The nanobody studied here covers a largely helical surface of glutaredoxin from Enterobacteriaceae, where nonpolar side chains mingle with charged and polar ones and neighboring loops complete the site. All structures and binding effects described below are computed predictions rather than measurements.

Target sequence: MSINSDGKPLLTGKRSPAIEEWLRKVNGYANKLLLPRFAKSAFDEFSTPAARKYFVDKKEASAGNFADLLAHSDGLIKNISDDLRALDKLIVKPNAVNGELSEDDIQLFPLLRNLTLVAGINWPSRVADYRDNMAKQTQINLLSSMAI

Starting nanobody sequence: EVQLVESGGRLVRTGGSLRLSCAASGYTSGTYVMGWFRQAPGKEREVVAAIFGGNVLKWYADSVKGRFTISRDNAKNTVYLQMNSLKPEDTAVYYCARGRPFGYFFYDESEYDYWGQGTQVTVSS

Residues are numbered sequentially along each chain, without an antibody numbering scheme. Every swap is in the nanobody, and each mutant is built from and compared with the template, meaning the best design so far.

In CDR1, Tyr32 only grazes target Asp44. Does the Tyr32Glu mutant gain or lose predicted affinity compared with the starting template?

It gains predicted affinity and becomes the template. Glu32 forms a salt bridge with target Arg113 and rests against target Ile140. Pairing a carboxylate with that positive charge probably makes better use of the position.

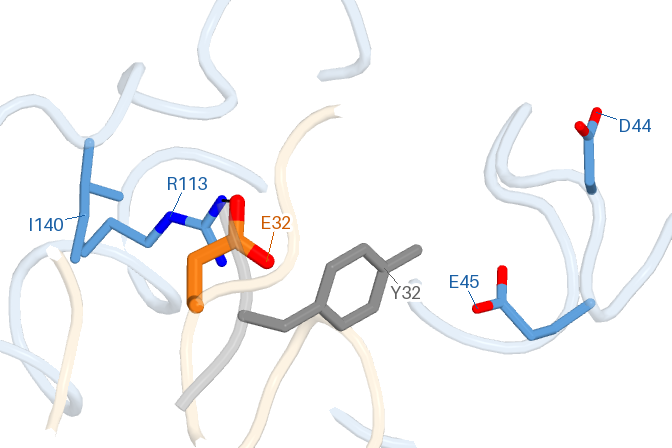
Tyr32Glu is shown with the old side chain gray, the new one orange, and target Asp44, Glu45, Arg113 and Ile140 blue. Throughout, dashed lines are the polar contacts of just the one model drawn; the text goes by what most predictions agree on, which may be fewer bonds.

Glu32 now holds that salt bridge. In CDR3, Pro101 meets target Phe43, Glu45 and Arg113, while Phe105 lies against target Asn27. Would Glu32Tyr + Pro101Ala + Phe105Asn be a gain or a loss for modelled binding?

Neither one, and the template stays. In a shifted pose, Tyr32 hydrogen-bonds to target Asp44, Ala101 adds a backbone hydrogen bond to target Glu45, and Asn105 finds no steady partner. The new bonds may offset the lost contacts.

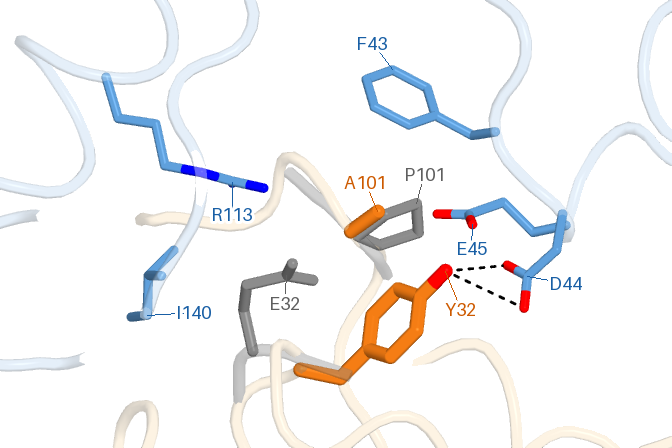
Pro101Ala and Glu32Tyr appear with target Phe43, Asp44, Glu45 and Arg113.

Pro101 still has those partners, and Tyr104 touches target Leu34, Pro110 and Leu111 while hydrogen-bonding to target Asn31. Is Pro101Ala + Tyr104Gln predicted to hold the target more firmly than the template does?

Yes, more firmly, and both swaps carry forward. Gln104 hydrogen-bonds to target Asn27 and Asn114 while staying against target Pro110 and Leu111, and Ala101 again bonds to target Glu45. An amide plausibly suits those asparagines, though either swap could contribute.

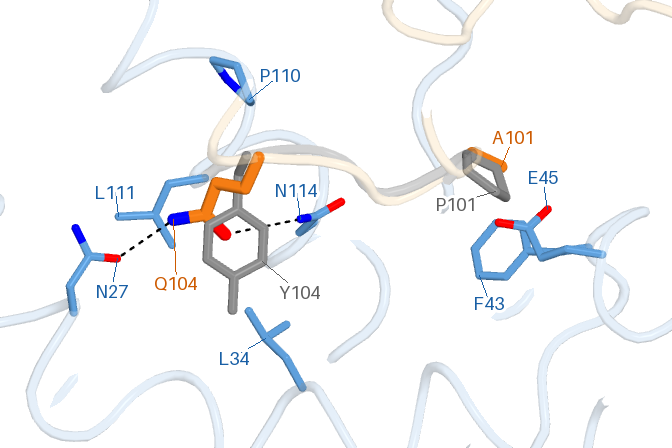
Tyr104Gln and Pro101Ala appear with target Asn27, Phe43, Glu45 and Asn114.

In CDR2, Phe52 rests on target Pro110 and Ile140, and Gly53 skims target Thr138 and Ile140. Does Phe52Tyr + Gly53Ser gain or lose computed affinity?

It loses a great deal. Tyr52 keeps the same partners and Ser53 makes only faint contact, but the backbone hydrogen bond between binder Gly54 and target Thr138 disappears. One or both swaps may distort the loop.

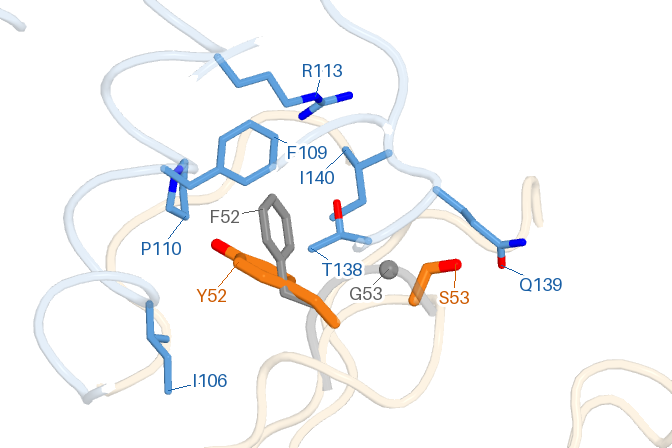
Phe52Tyr + Gly53Ser is drawn with target Pro110, Thr138, Gln139 and Ile140.

Gln104 offers its amide to target Asn27 and Asn114. Would Gln104Leu be a gain or a loss for binding?

A predicted loss. Leu104 still sits against target Pro110 and Leu111, but its side chain cannot form hydrogen bonds. Since the two residues are similar in size, this single swap suggests that the polar tip matters.

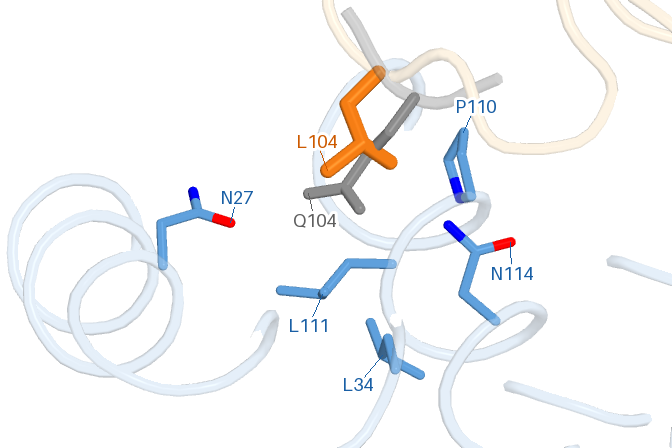
Gln104Leu appears among target Asn27, Pro110, Leu111 and Asn114.

With Phe52 against target Pro110 and Ile140, and Gly53 just reaching target Thr138, does Phe52Met + Gly53Glu leave the target bound more firmly?

No, far less firmly in the prediction. Glu53 forms a salt bridge with target Arg113, but Met52 hardly engages the ring's former partners. The pose shifts and binder Gly54 loses its bond to target Thr138, so the new charge pair apparently cannot make up for a displaced CDR2.

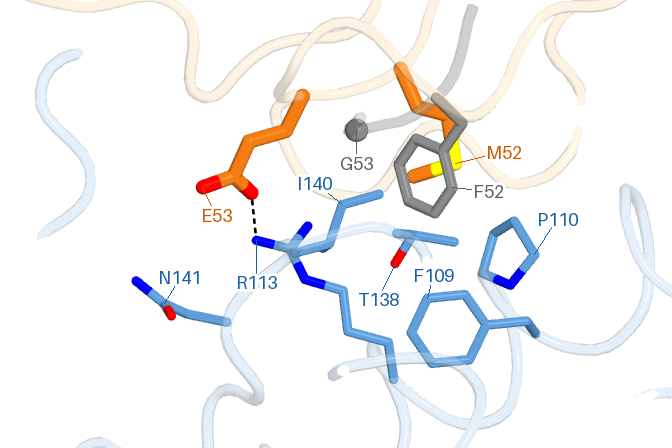
Phe52Met + Gly53Glu is drawn with target Pro110, Arg113, Thr138 and Ile140.

Phe102 nestles among target Phe38, Phe43, Phe46 and Phe55, Phe106 touches target Ile106, and Asp113 lies near the like charge of target Glu45. Does Phe102Leu + Phe106Trp + Asp113Asn gain or lose affinity?

Neither; predicted affinity is roughly conserved, and the template stays. Leu102 contacts target Leu34, Phe38, Asn114 and Leu117, Trp106 also reaches target Gln107, and Asn113 removes the charge conflict. These changes may each matter little, or they may cancel.

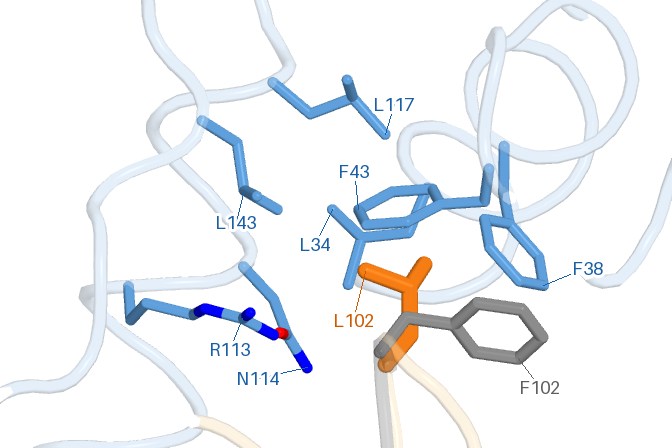
Phe102Leu appears with target Leu34, Phe38, Asn114 and Leu117.

Phe52 covers target Pro110 and Ile140, while Gly53 contributes little contact. Would Phe52Ile + Gly53Ile be a gain or a loss for modelled binding?

A loss. Ile52 meets target Pro110 and Ile53 meets target Arg113 and Ile140, but the pose moves and binder Gly54 lets go of target Thr138. Branched nonpolar side chains seem a poor substitute for a flat ring followed by glycine.

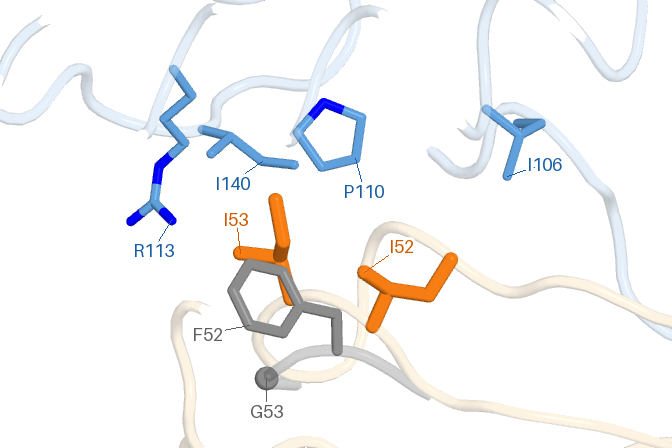
Phe52Ile + Gly53Ile appears with target Pro110, Arg113 and Ile140, the old binder laid onto the new pose.

Leu57 lies against target Ile106, Met134 and Thr138, and Gln104 bonds to target Asn27 and Asn114. Is Leu57Tyr + Gln104Ser expected to hold the target more firmly?

No, far less firmly. The mutant cannot be placed reliably on the target, so its contacts are unknown. Tyrosine might crowd the leucine's site, and serine might fall short of the asparagines.

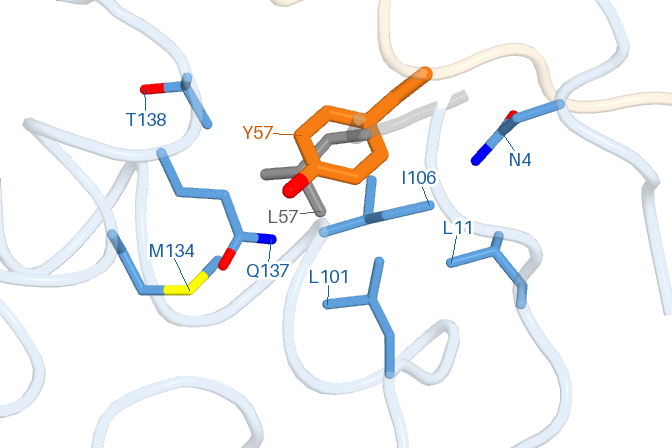
Leu57Tyr is drawn with target Ile106, Met134 and Thr138.

Gly54 bonds to the backbone of target Thr138, Leu57 touches target Ile106 and Met134, and Asp113 neighbors target Glu45. Does Gly54Tyr + Leu57His + Asp113Ile gain or lose affinity?

Predicted affinity falls sharply, and no trustworthy pose emerges. Added bulk at 54 or a polar ring at 57 could upset CDR2, but no single swap can be blamed.

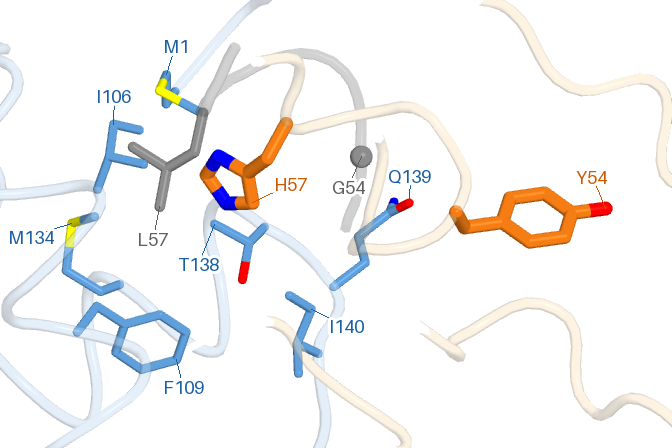
Leu57His and Gly54Tyr appear with target Ile106, Met134, Thr138 and Gln139.

The Phe52 ring leans on target Pro110 and Ile140. Would Phe52Pro alone be a gain or a loss for binding?

A large predicted loss. Pro52 merely brushes target Ile106, the pose shifts, and the backbone bonds to target Thr138 and Glu45 vanish. Both the missing ring and proline's constrained backbone may be responsible.

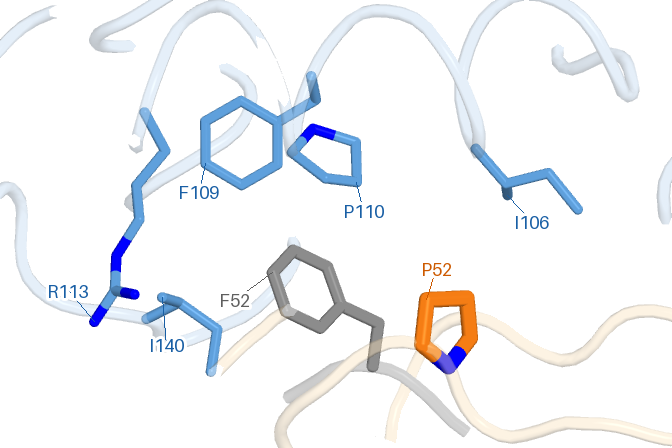
Phe52Pro is drawn with target Ile106, Pro110 and Ile140.

Gly54 bonds to target Thr138, Val56 touches target Gln137, and Phe102 occupies the target's phenylalanine cluster. Does Gly54Ser + Val56His + Phe102His leave the target bound more firmly?

Yes, more firmly by prediction, and this mutant becomes the template. Ser54 keeps the backbone bond and adds a hydrogen bond to target Gln139. His56 hydrogen-bonds to target Gln137 and reaches target Leu101 and Thr138. His102 retains target Phe38 and Phe43 and the backbone bond to target Asn114. The new polar contacts plausibly help, though this comparison cannot divide the credit.

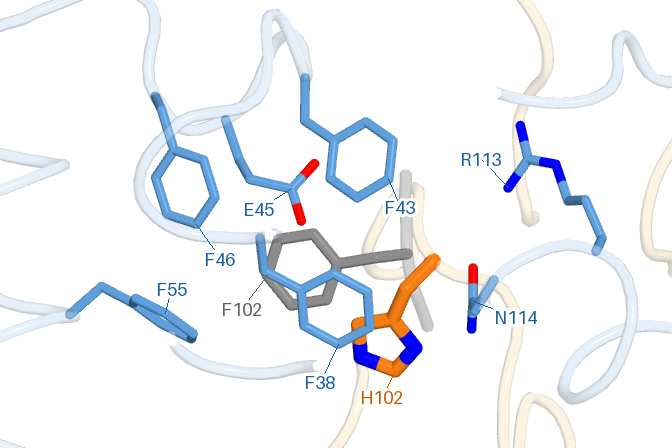
Phe102His appears among target Phe38, Phe43, Phe46, Phe55 and Asn114.

His102 now sits against target Phe38 and Phe43. Does the reverse swap, His102Phe, gain or lose computed affinity?

It loses heavily. Phe102 adds contact with target Phe55, yet the pose shifts and binder Ser54 loses its hydrogen bond to target Gln139. Histidine therefore matters in this template, perhaps by allowing a pose that suits the altered CDR2; the local contacts alone do not explain it.

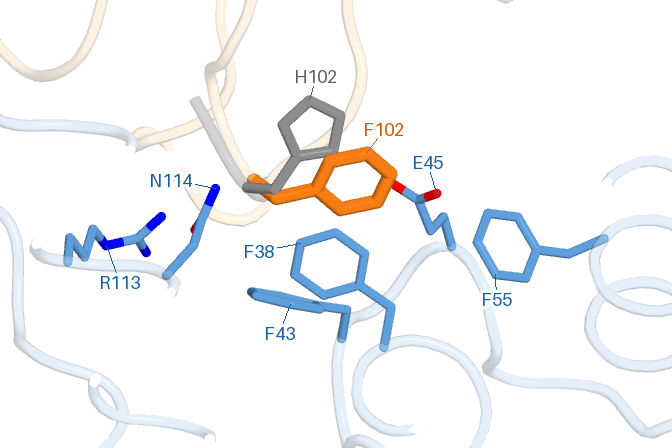
His102Phe is drawn with target Phe38, Phe43, Phe55 and Asn114.

Ala101 touches target Phe43 and bonds to target Glu45 and Arg113. Gln104 meets target Pro110, Leu111 and Asn114, and Tyr107 lies on target Ile106 and Gln107. Would Ala101Tyr + Gln104Trp + Tyr107Asn be a gain or a loss for modelled binding?

A large loss, with a pose too uncertain to interpret. The bulky new rings may not fit, and removing the ring at 107 may cost packing.

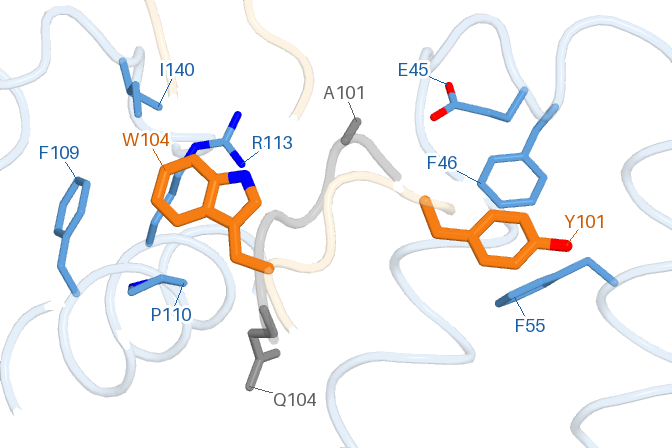
Gln104Trp and Ala101Tyr appear with target Glu45, Phe46, Pro110 and Arg113.

Arg98 forms a salt bridge with target Asp44, Gln104 bonds to target Asn114, and Phe105 grazes target Asn27. Is Arg98Tyr + Gln104Val + Phe105Asn predicted to hold the target more firmly?

No, less firmly. In a shifted pose, Tyr98 hydrogen-bonds to target Glu45, Val104 touches target Gln107 and Leu111, and Asn105 bonds to target Asn27. These contacts apparently fail to repay the lost salt bridge and the lost bonds to target Asn114 and Thr138.

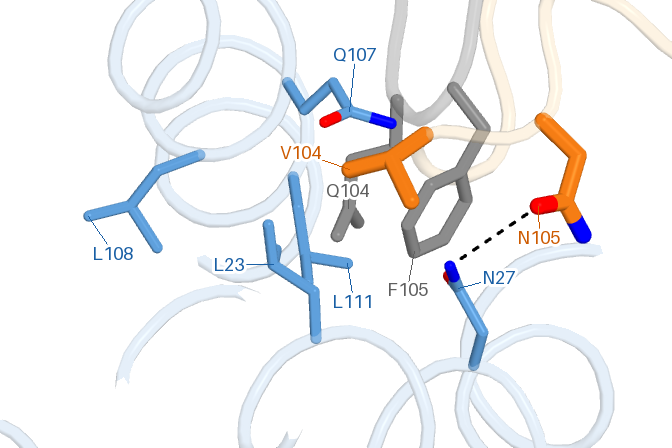
Gln104Val and Phe105Asn appear with target Asn27, Gln107 and Leu111, the old binder laid onto the new pose.

Gln104 lies along target Pro110 and Leu111 while bonding to target Asn114. Does Gln104Ser alone gain or lose affinity?

It loses much predicted affinity. Ser104 scarcely reaches target Pro110 and Asn114, and a new salt bridge from binder Arg100 to target Glu45 does not compensate. The position seems to need length as well as polarity.

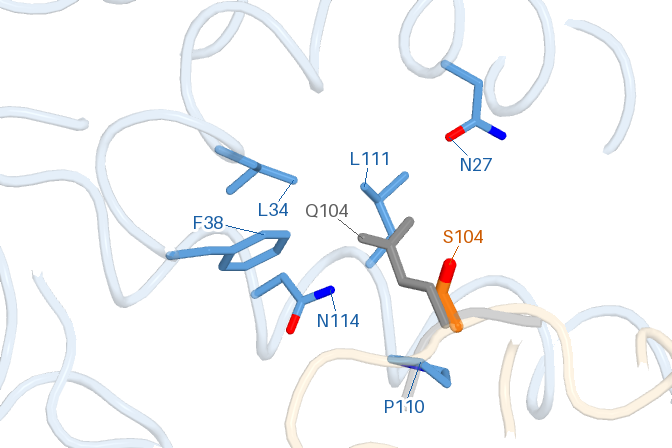
Gln104Ser is drawn with target Pro110, Leu111 and Asn114.

Phe52 now contacts target Phe109, Pro110, Arg113 and Ile140, while Ser54 bonds to target Thr138 and Gln139. Would Phe52Ser + Ser54Asp be a gain or a loss for binding?

A large predicted loss, and no dependable pose is found. Removing the ring probably empties a nonpolar contact area, although the new charge at 54 may also hurt.

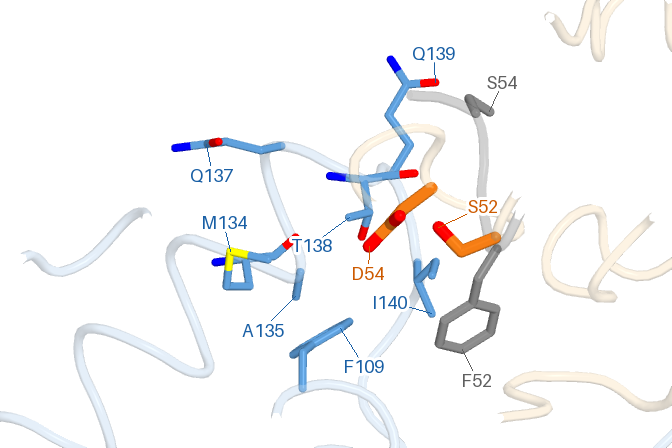
Phe52Ser + Ser54Asp, laid onto the earlier design's pose, appears with target Phe109, Thr138, Gln139 and Ile140.

The best design overall carries Tyr32Glu + Gly54Ser + Val56His + Pro101Ala + Phe102His + Tyr104Gln. It is predicted to bind far better than the start, and its interface is modelled with confidence.

Final sequence: EVQLVESGGRLVRTGGSLRLSCAASGYTSGTEVMGWFRQAPGKEREVVAAIFGSNHLKWYADSVKGRFTISRDNAKNTVYLQMNSLKPEDTAVYYCARGRAHGQFFYDESEYDYWGQGTQVTVSS

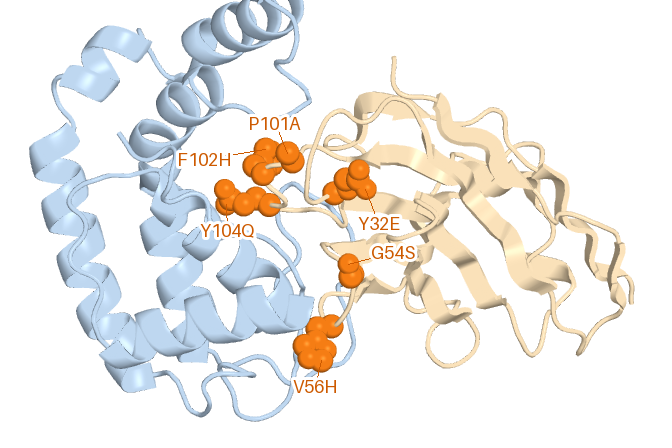
The whole final complex shows the target pale blue, the binder pale orange, and side chains that differ from the start as orange spheres.

Against this target, the predictions favor an interface carried by CDR2 and CDR3. In CDR2, they favor Phe52 on the nonpolar patch around target Pro110 and Ile140, glycine at 53, and Leu57 against target Ile106 and Met134. A small residue at 54 preserves the backbone bond to target Thr138, and Ser54 and His56 supply hydrogen bonds to target Gln139 and Gln137. Most of these preferences are inferred from combined swaps.

In CDR3, single swaps support histidine at 102, beside target Phe38 and Phe43, given this CDR2. They also support glutamine at 104, long enough to lie along target Pro110 and Leu111 and polar enough to bond to target Asn114. Around them, Ala101 provides backbone bonds, Arg98 pairs with target Asp44, and aromatic residues at 106 and 107 cover target Ile106. Glutamate at 32 in CDR1 helps when introduced, although its salt bridge is not among the final design's main contacts.

The predictions disfavor replacing the ring at 52, shortening the side chain at 104 or removing its amide, and combinations that put large rings at 54, 57 or 101. They also warn against trading away the backbone bond to target Thr138, since the mutants seen to lose it fare worse even when they add contacts elsewhere.